Biochemist: The target is choline dehydrogenase from Microbulbifer.

Target sequence: MPSGINDLPSIVRQFYLLISLSTFAGCVSNPELKCNPGEQLQIHDQLFFGTETFTGEVSDAEWRDFLANAVSPRFPNGFTVLSGRGQWRGSSGEIVRERSKVLLLVHRETAESDTAIGELVDIYKRRFQQESVLRVRNQVCVSFK

Starting minibinder sequence: MRVEVIMKDADGKETISPFEVTVEKVGDNYAYRFRDLETGQQFYIELEITEEENEALLALYRN

Predicted structure:
Amino acid sequence: MPSGINDLPSIVRQFYLLISLSTFAGCVSNPELKCNPGEQLQIHDQLFFGTETFTGEVSDAEWRDFLANAVSPRFPNGFTVLSGRGQWRGSSGEIVRERSKVLLLVHRETAESDTAIGELVDIYKRRFQQESVLRVRNQVCVSFK
Amino acid sequence: MRVEVIMKDADGKETISPFEVTVEKVGDNYAYRFRDLETGQQFYIELEITEEENEALLALYRN
């Protein structure tokens, strides 16, 4: 049985250490993943969507509509969806356990892609009365062989 | 495995935190744990995925 109650961050994350930049000492760090020749540096984004709502649960039909009408137009080259059971801490400190959907996106690091992800998060939160959508990100090297 | 987790505060301002990802098979599923490297706080999700899907996902983290 997973035990993560005391280890989950709150919705409001005060991560000022990463954005407390010193302009004098090179405290801005931007270590870049180095890719082999023939590979492209891209971003792997994972969006974790909770499915509990005020009135029940996001239905399969509602989820499919979100994918078809919000996700596909913004990421027409493709995406992956996974299902699972998530556990995280809500805004009032309570532990939430719920069926969850994970959207996997591999894309170039552009302002357009970042804006698109923000829009997906905002649409989902408003449509399904969610406090937050967890976004996990890492760099990847991709190739087309 | 390392990733960045992006959070929005009440004002809509984004912050970025480095997390460690670990994975464990639990029954037929794969449990992914994301641990904040600064605070030690964790997220947990048990993904309902096949072994093939898990290997594809791990490849994205291992890059």

Structural biologist: All structures and binding changes here are computed predictions, not experimental observations.

Biochemist: What does Gln42→Asn do to the binder?

Structural biologist: It makes a poorer predicted binder, so the starting design stays. Gln42, in the binder's fourth strand, has no stable contact, and the shorter Asn only grazes target Trp88. Elsewhere, binder Glu48 loses its packing against target Gly84, while binder Asn63 gains contact with target Leu33. That exchange doesn't clearly explain the decline.

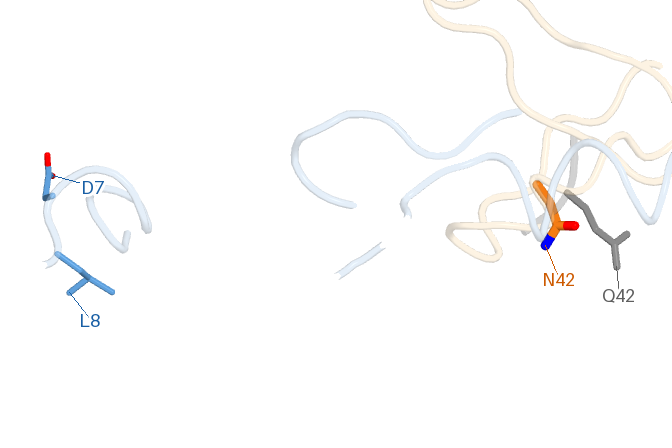
Binder Gln42→Asn near target Asp7 and Leu8, with the old side chain gray, the new one orange and target residues blue. These views use one predicted model apiece and draw its polar contacts as dashes; the text counts only contacts that most of the models share.

Biochemist: What about Phe34→Ser/Gln42→Tyr/Asn63→Leu?

Structural biologist: Computed binding goes down sharply, and the variant is dropped. In the starting binder, Phe34 in the third strand rests against target Phe48 and Val136, and the terminal Asn63 hydrogen-bonds to the backbone of target Cys141. Serine removes the ring and leucine the amide, so either could matter, but the variant can't be placed reliably enough to read its contacts.

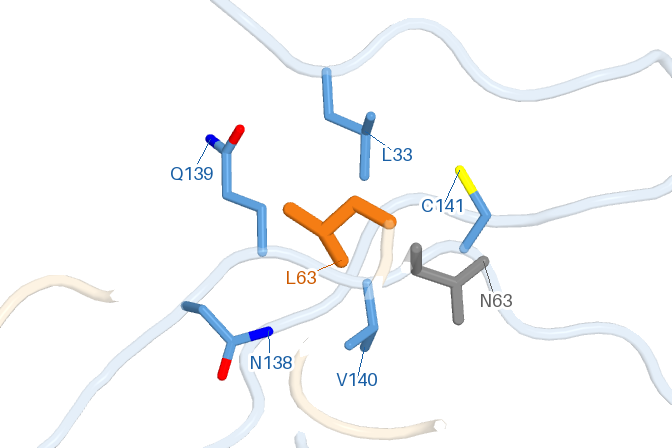
Binder Asn63→Leu, overlaid on the earlier pose, with target Leu33, Val140 and Cys141.

Biochemist: How does Ser17→Ala fare?

Structural biologist: It is a far better predicted binder and becomes the best design so far. Neither residue, in the binder's second strand, keeps a contact with the target, but the binder shifts position. The effect is presumably indirect, since no contact at this site explains it.

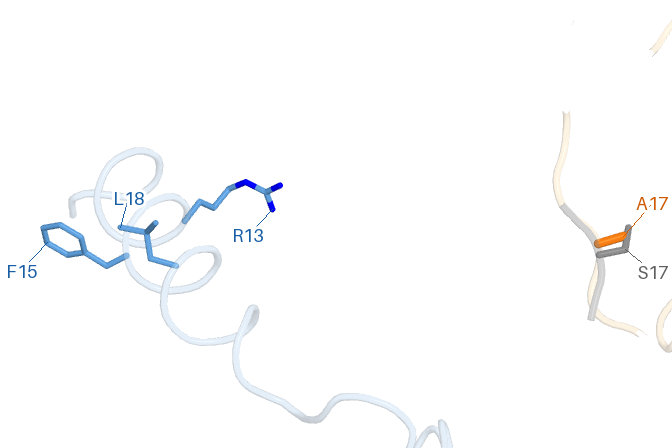
Binder Ser17→Ala with target Arg13, Phe15 and Leu18.

Biochemist: And adding Lys8→Asn/Phe34→Tyr?

Structural biologist: The pair is predicted to be beneficial and is carried forward. In the binder's first strand, Lys8 brushes target Asp122, whereas Asn8 brushes target Lys125. Binder Tyr34 keeps an aromatic ring against the hydrophobic target residues Phe48 and Val136. The contacts change little, and neither mutation can be credited alone.

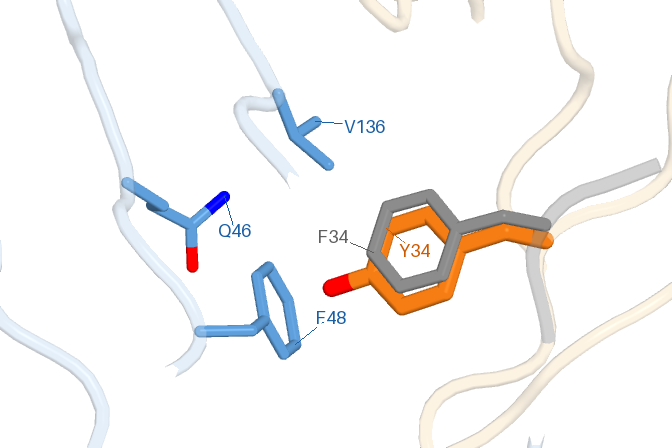
Binder Phe34→Tyr with target Gln46, Phe48 and Val136.

Biochemist: What happens with Tyr34→Asp/Leu47→Ala/Leu57→Glu?

Structural biologist: The set is predicted to be strongly deleterious and isn't kept. Binder Asp34 only skims target Gln46 and Phe48, Ala47 still meets target Leu82, and Glu57 in the helix gains a hydrogen bond to target His44. The binder shifts, and its Glu4 loses both links to target Arg137, which pairs with binder Ile6 and Glu14 instead. Trading hydrophobic bulk for charge beside a nonpolar patch is a plausible cause.

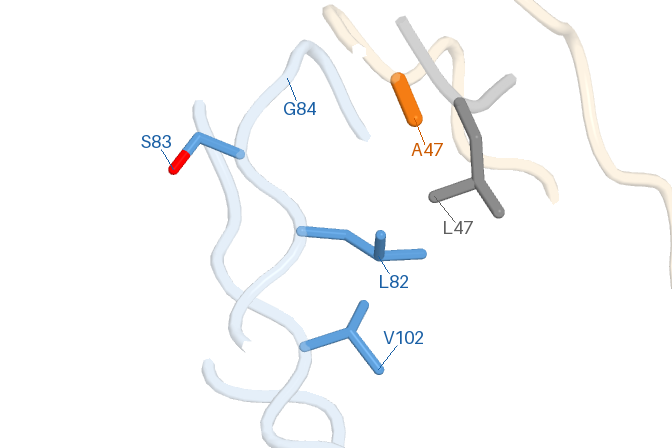
Binder Leu47→Ala with target Leu82, Ser83, Gly84 and Val102.

Biochemist: What about Asn8→Pro/Tyr44→Gln/Asn63→Gln?

Structural biologist: Computed binding goes up, making this the best design so far. Binder Asn63 touches only target Leu33 in the preceding design; the longer Gln also reaches target Val140 and hydrogen-bonds to the Cys141 backbone. Binder Gln44 loses tyrosine's packing on target Gln87 but keeps the backbone bond, and Pro8 has no lasting contact. The extra reach at position 63 may help, though it isn't tested alone.

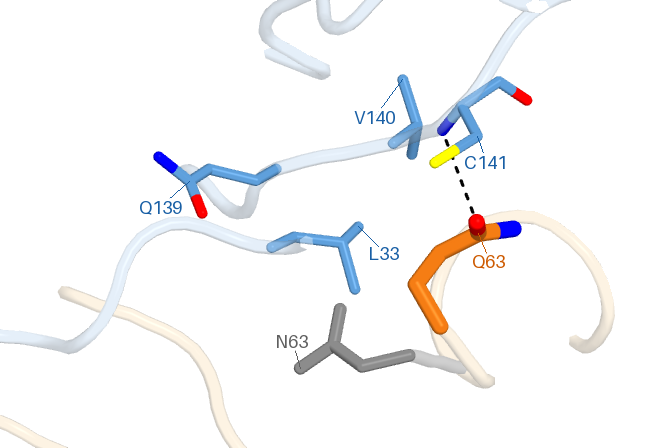
Binder Asn63→Gln with target Leu33, Gln139, Val140 and Cys141.

Biochemist: How does Glu4→Lys/Glu38→Thr/Leu60→Thr compare with that?

Structural biologist: It is a poorer predicted binder and is set aside. Binder Glu4, in the first strand, has a salt bridge and a backbone hydrogen bond with target Arg137. Lysine loses both, perhaps through charge repulsion. Binder Thr60 retains leucine's contacts with target His44, Val140 and Asn138, and loop position 38 stays out of contact, so position 4 is the likeliest cause.

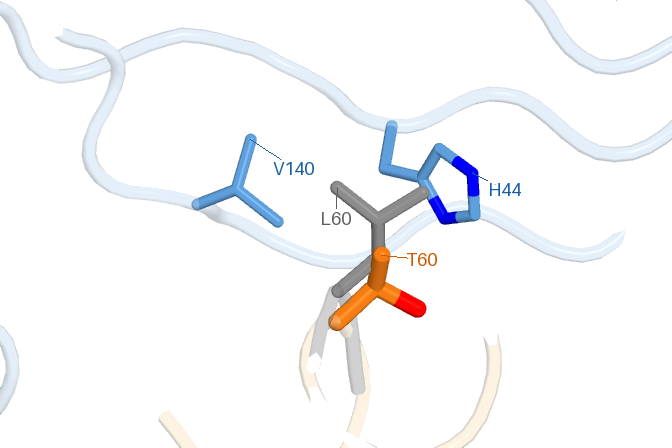
Binder Leu60→Thr with target His44 and Val140.

Biochemist: And Arg2→Lys?

Structural biologist: It is predicted to be neutral and isn't adopted. Both side chains are positive, and from the start of the binder's first strand either one only grazes target Asn138.

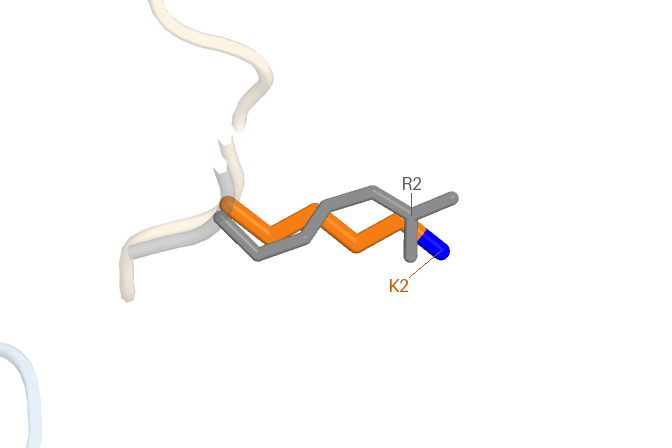
Binder Arg2→Lys, with no target residue near enough to draw.

Biochemist: What does Thr15→Val/Asp36→Asn/Gln41→Arg do?

Structural biologist: Computed binding holds about level, so nothing is carried forward. Binder positions 15 and 36, in the second and third strands, have no stable target contact before or after. In the fourth strand, Arg41 loses glutamine's faint contact with target Arg89. Some packing rearranges elsewhere, with no apparent net effect.

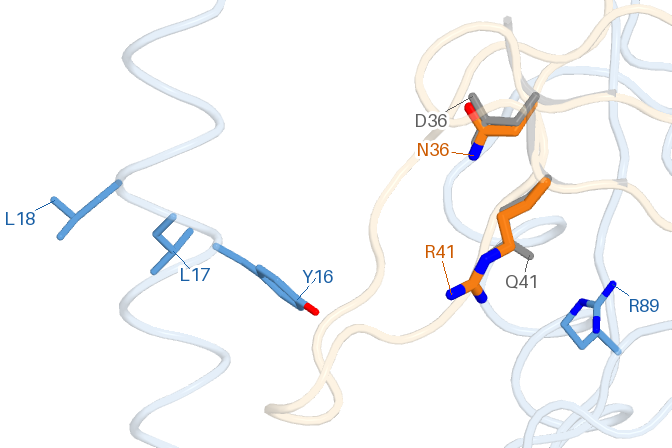
Binder Gln41→Arg and Asp36→Asn with target Tyr16, Leu17, Leu18 and Arg89.

Biochemist: And Val23→Ala/Gln41→Arg?

Structural biologist: The pair is predicted to be harmless, but isn't kept. Binder position 23, in the second strand, doesn't engage the target with either side chain, and the light touch on target Arg89 again seems dispensable.

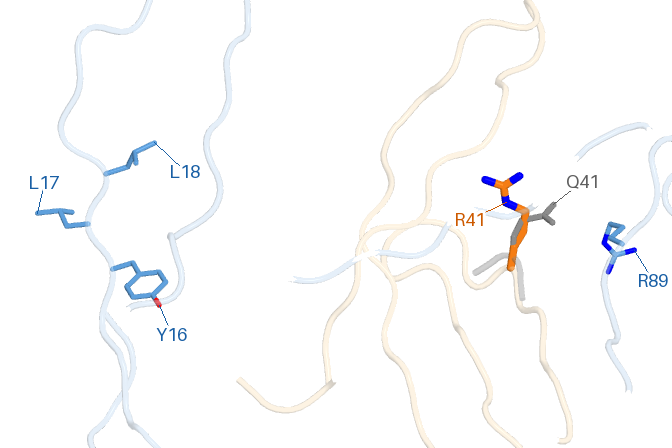
Binder Gln41→Arg with target Tyr16, Leu17, Leu18 and Arg89.

Biochemist: How does Ile6→Phe/Gln44→Tyr/Glu48→Asp fare?

Structural biologist: It is predicted to be neutral, and the best design so far stands. Binder Phe6 lies against target Arg135 and Arg137 as isoleucine does. Binder Tyr44 adds packing and a hydrogen bond with target Gln87, while Asp48 moves a salt bridge from target Arg99 to Arg85. All three keep their backbone hydrogen bonds to the target, which may explain the tolerance.

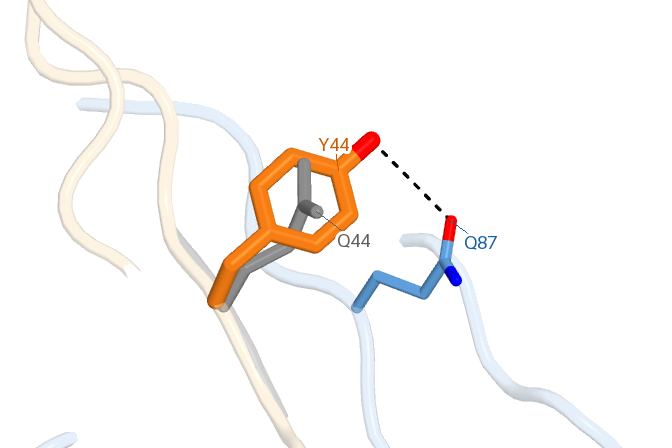
Binder Gln44→Tyr with target Gln87.

Biochemist: What about Gln63→Phe?

Structural biologist: It is predicted to be harmful, so Gln63 stays. The ring still meets target Leu33, but the contact with target Val140 and the hydrogen bond to Cys141 are gone. Binder Tyr61 also stops packing against target Gln46. This single mutation suggests that an amide able to bond to the target backbone suits the site better than hydrophobic bulk.

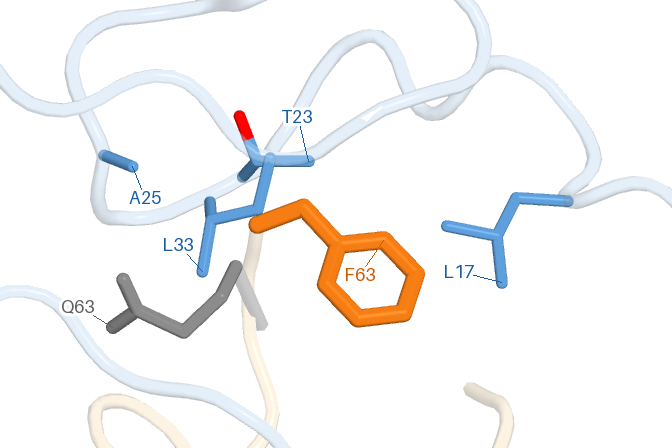
Binder Gln63→Phe, with the old binder overlaid on the new pose, near target Leu17, Thr23, Ala25 and Leu33.

Biochemist: What happens with Asp28→Glu/Gln41→Arg?

Structural biologist: Computed binding is essentially unchanged, and neither mutation is retained. Binder loop position 28 stays acidic and out of contact, while Arg41 here brushes target Arg89 much as glutamine does.

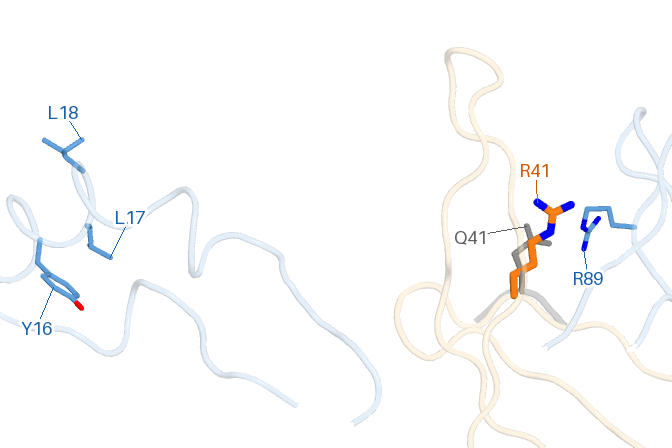
Binder Gln41→Arg beside target Tyr16, Leu17, Leu18 and Arg89.

Biochemist: And Gln41→Arg by itself?

Structural biologist: It too is predicted to be neutral and is left out. The arginine finds no steady partner on the target. Together with the combinations, this suggests that binder position 41 accepts either long polar side chain.

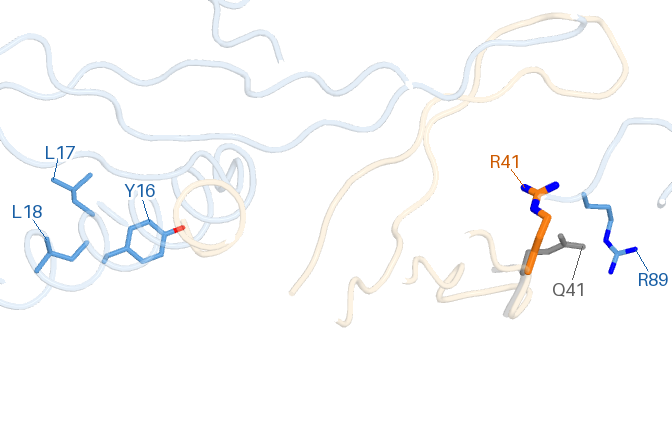
Binder Gln41→Arg near target Tyr16, Leu17, Leu18 and Arg89.

Biochemist: What does Ala10→Pro/Phe19→Leu do?

Structural biologist: Computed binding goes down, and the pair is dropped. Leu19, in the binder's second strand, gains a contact with target Val136 that phenylalanine lacks, loop position 10 makes none either way, and the binder shifts. The contacts don't explain the loss, though a stiffer loop or altered internal packing might.

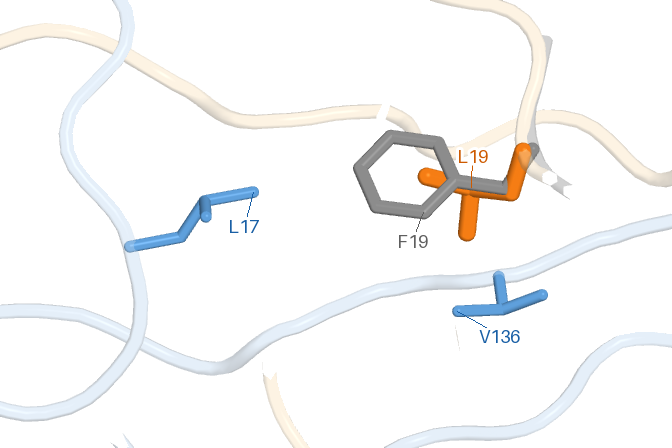
Binder Phe19→Leu with target Leu17 and Val136.

Biochemist: How about Thr15→Val alone?

Structural biologist: It is predicted to be harmless, with no gain to carry forward. A methyl replaces a hydroxyl at a binder strand position where neither residue has a persistent target contact.

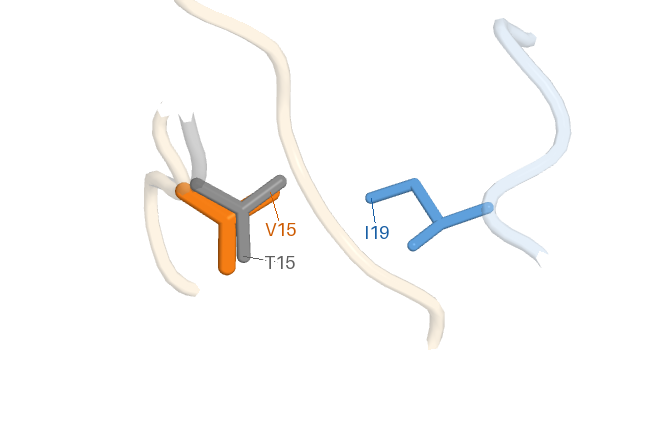
Binder Thr15→Val with target Ile19.

Biochemist: And Gln41→Val/Gln63→Ile?

Structural biologist: That variant is a poorer predicted binder and isn't kept. Binder Ile63 loses glutamine's contacts with target Leu33, Val140 and Cys141, and Val41 no longer grazes target Arg89. The binder shifts, bringing its Met7 against target Leu134. Losing the amide at position 63 fits the phenylalanine result, although Val41 may contribute.

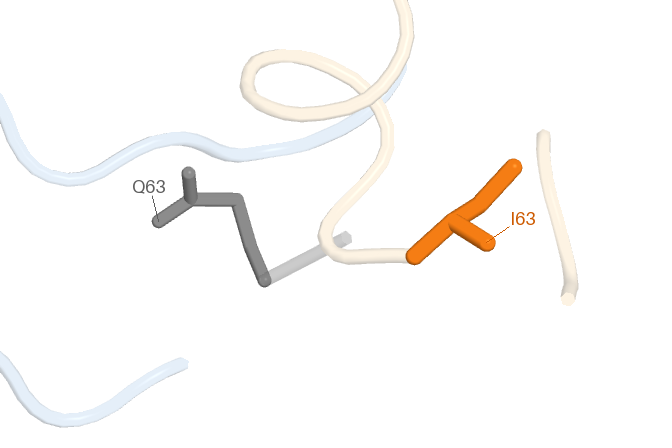
Binder Gln63→Ile, with the old binder overlaid on the new pose and no target residue near enough to draw.

Biochemist: What about Glu4→Phe/Pro8→Lys?

Structural biologist: The pair is predicted to be neutral, so the design stays as it is. Binder Phe4 gives up the salt bridge to target Arg137 but keeps the backbone hydrogen bond, and position 8 remains out of contact. Since the earlier Lys4 loses both links, the backbone pairing may matter more than the negative charge.

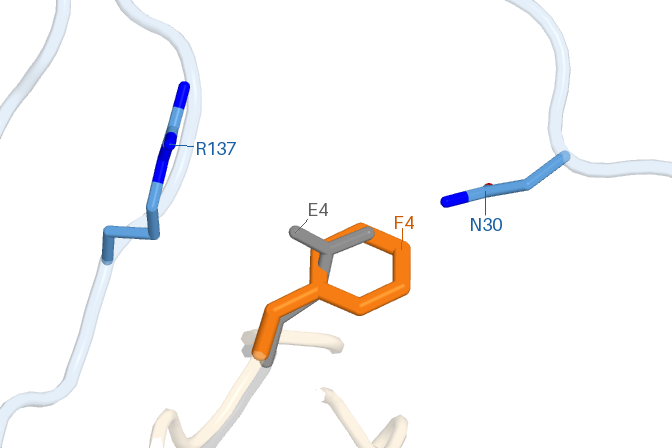
Binder Glu4→Phe with target Asn30 and Arg137.

Biochemist: How does Ile45→Leu/Leu57→Tyr fare?

Structural biologist: Computed binding goes down steeply, and the variant is discarded. In the binder's fourth strand, Ile45 covers target Phe48, Gly84 and Gly86; leucine keeps Phe48 but leaves the glycines for Val102. In the helix, Tyr57 replaces light contacts with packing on target Gln46, Leu82 and Leu104 and a hydrogen bond to Gln46, while binder Tyr61 loses its packing on that glutamine. A poorer fit over the glycines or crowding by the new ring could be responsible.

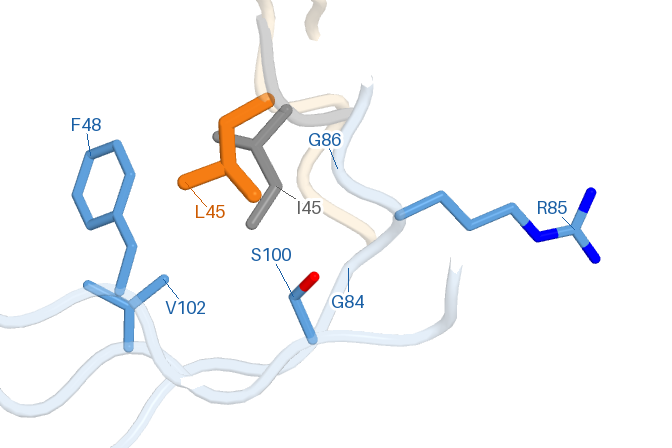
Binder Ile45→Leu with target Phe48, Gly84, Gly86 and Val102.

Biochemist: Which design is best overall?

Structural biologist: The one carrying Lys8→Pro/Ser17→Ala/Phe34→Tyr/Tyr44→Gln/Asn63→Gln, a far better predicted binder than the start.

Final sequence: MRVEVIMPDADGKETIAPFEVTVEKVGDNYAYRYRDLETGQQFQIELEITEEENEALLALYRQ

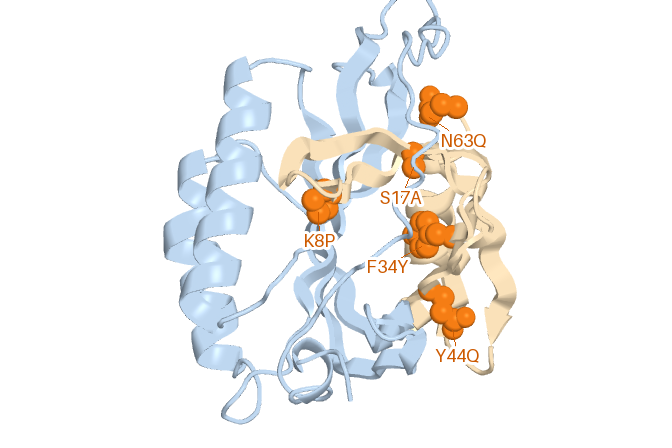
The final complex, with the target pale blue, the binder pale orange and side chains that differ from the start as orange spheres.

Biochemist: What does this target want from a binder?

Structural biologist: The predictions favor backbone pairing along two target strands: binder positions 4 and 6 with target Arg137 and Arg135, and binder positions 44, 46 and 48 with target Gln87, Arg85 and Ser83. Side chains at 4, 6, 44 and 48 appear to have some freedom while that pairing survives.

They also favor nonpolar cover for target Phe48, from binder aromatics at 34 and 43 and isoleucine at 45, with binder Leu47 and Ile49 against target Leu82. At the binder's C-terminal end, Leu60 meets target His44 and Val140, Tyr61 bonds to target Gln46, and glutamine at 63 reaches the target's Cys141 backbone. Alanine is strongly favored over serine at binder position 17, apparently indirectly.

The predictions argue against hydrophobic replacements at binder position 63. Less certainly, because the mutations come in combinations, they disfavor lysine at 4, small polar residues at 34, leucine at 45, and glutamate or tyrosine at 57.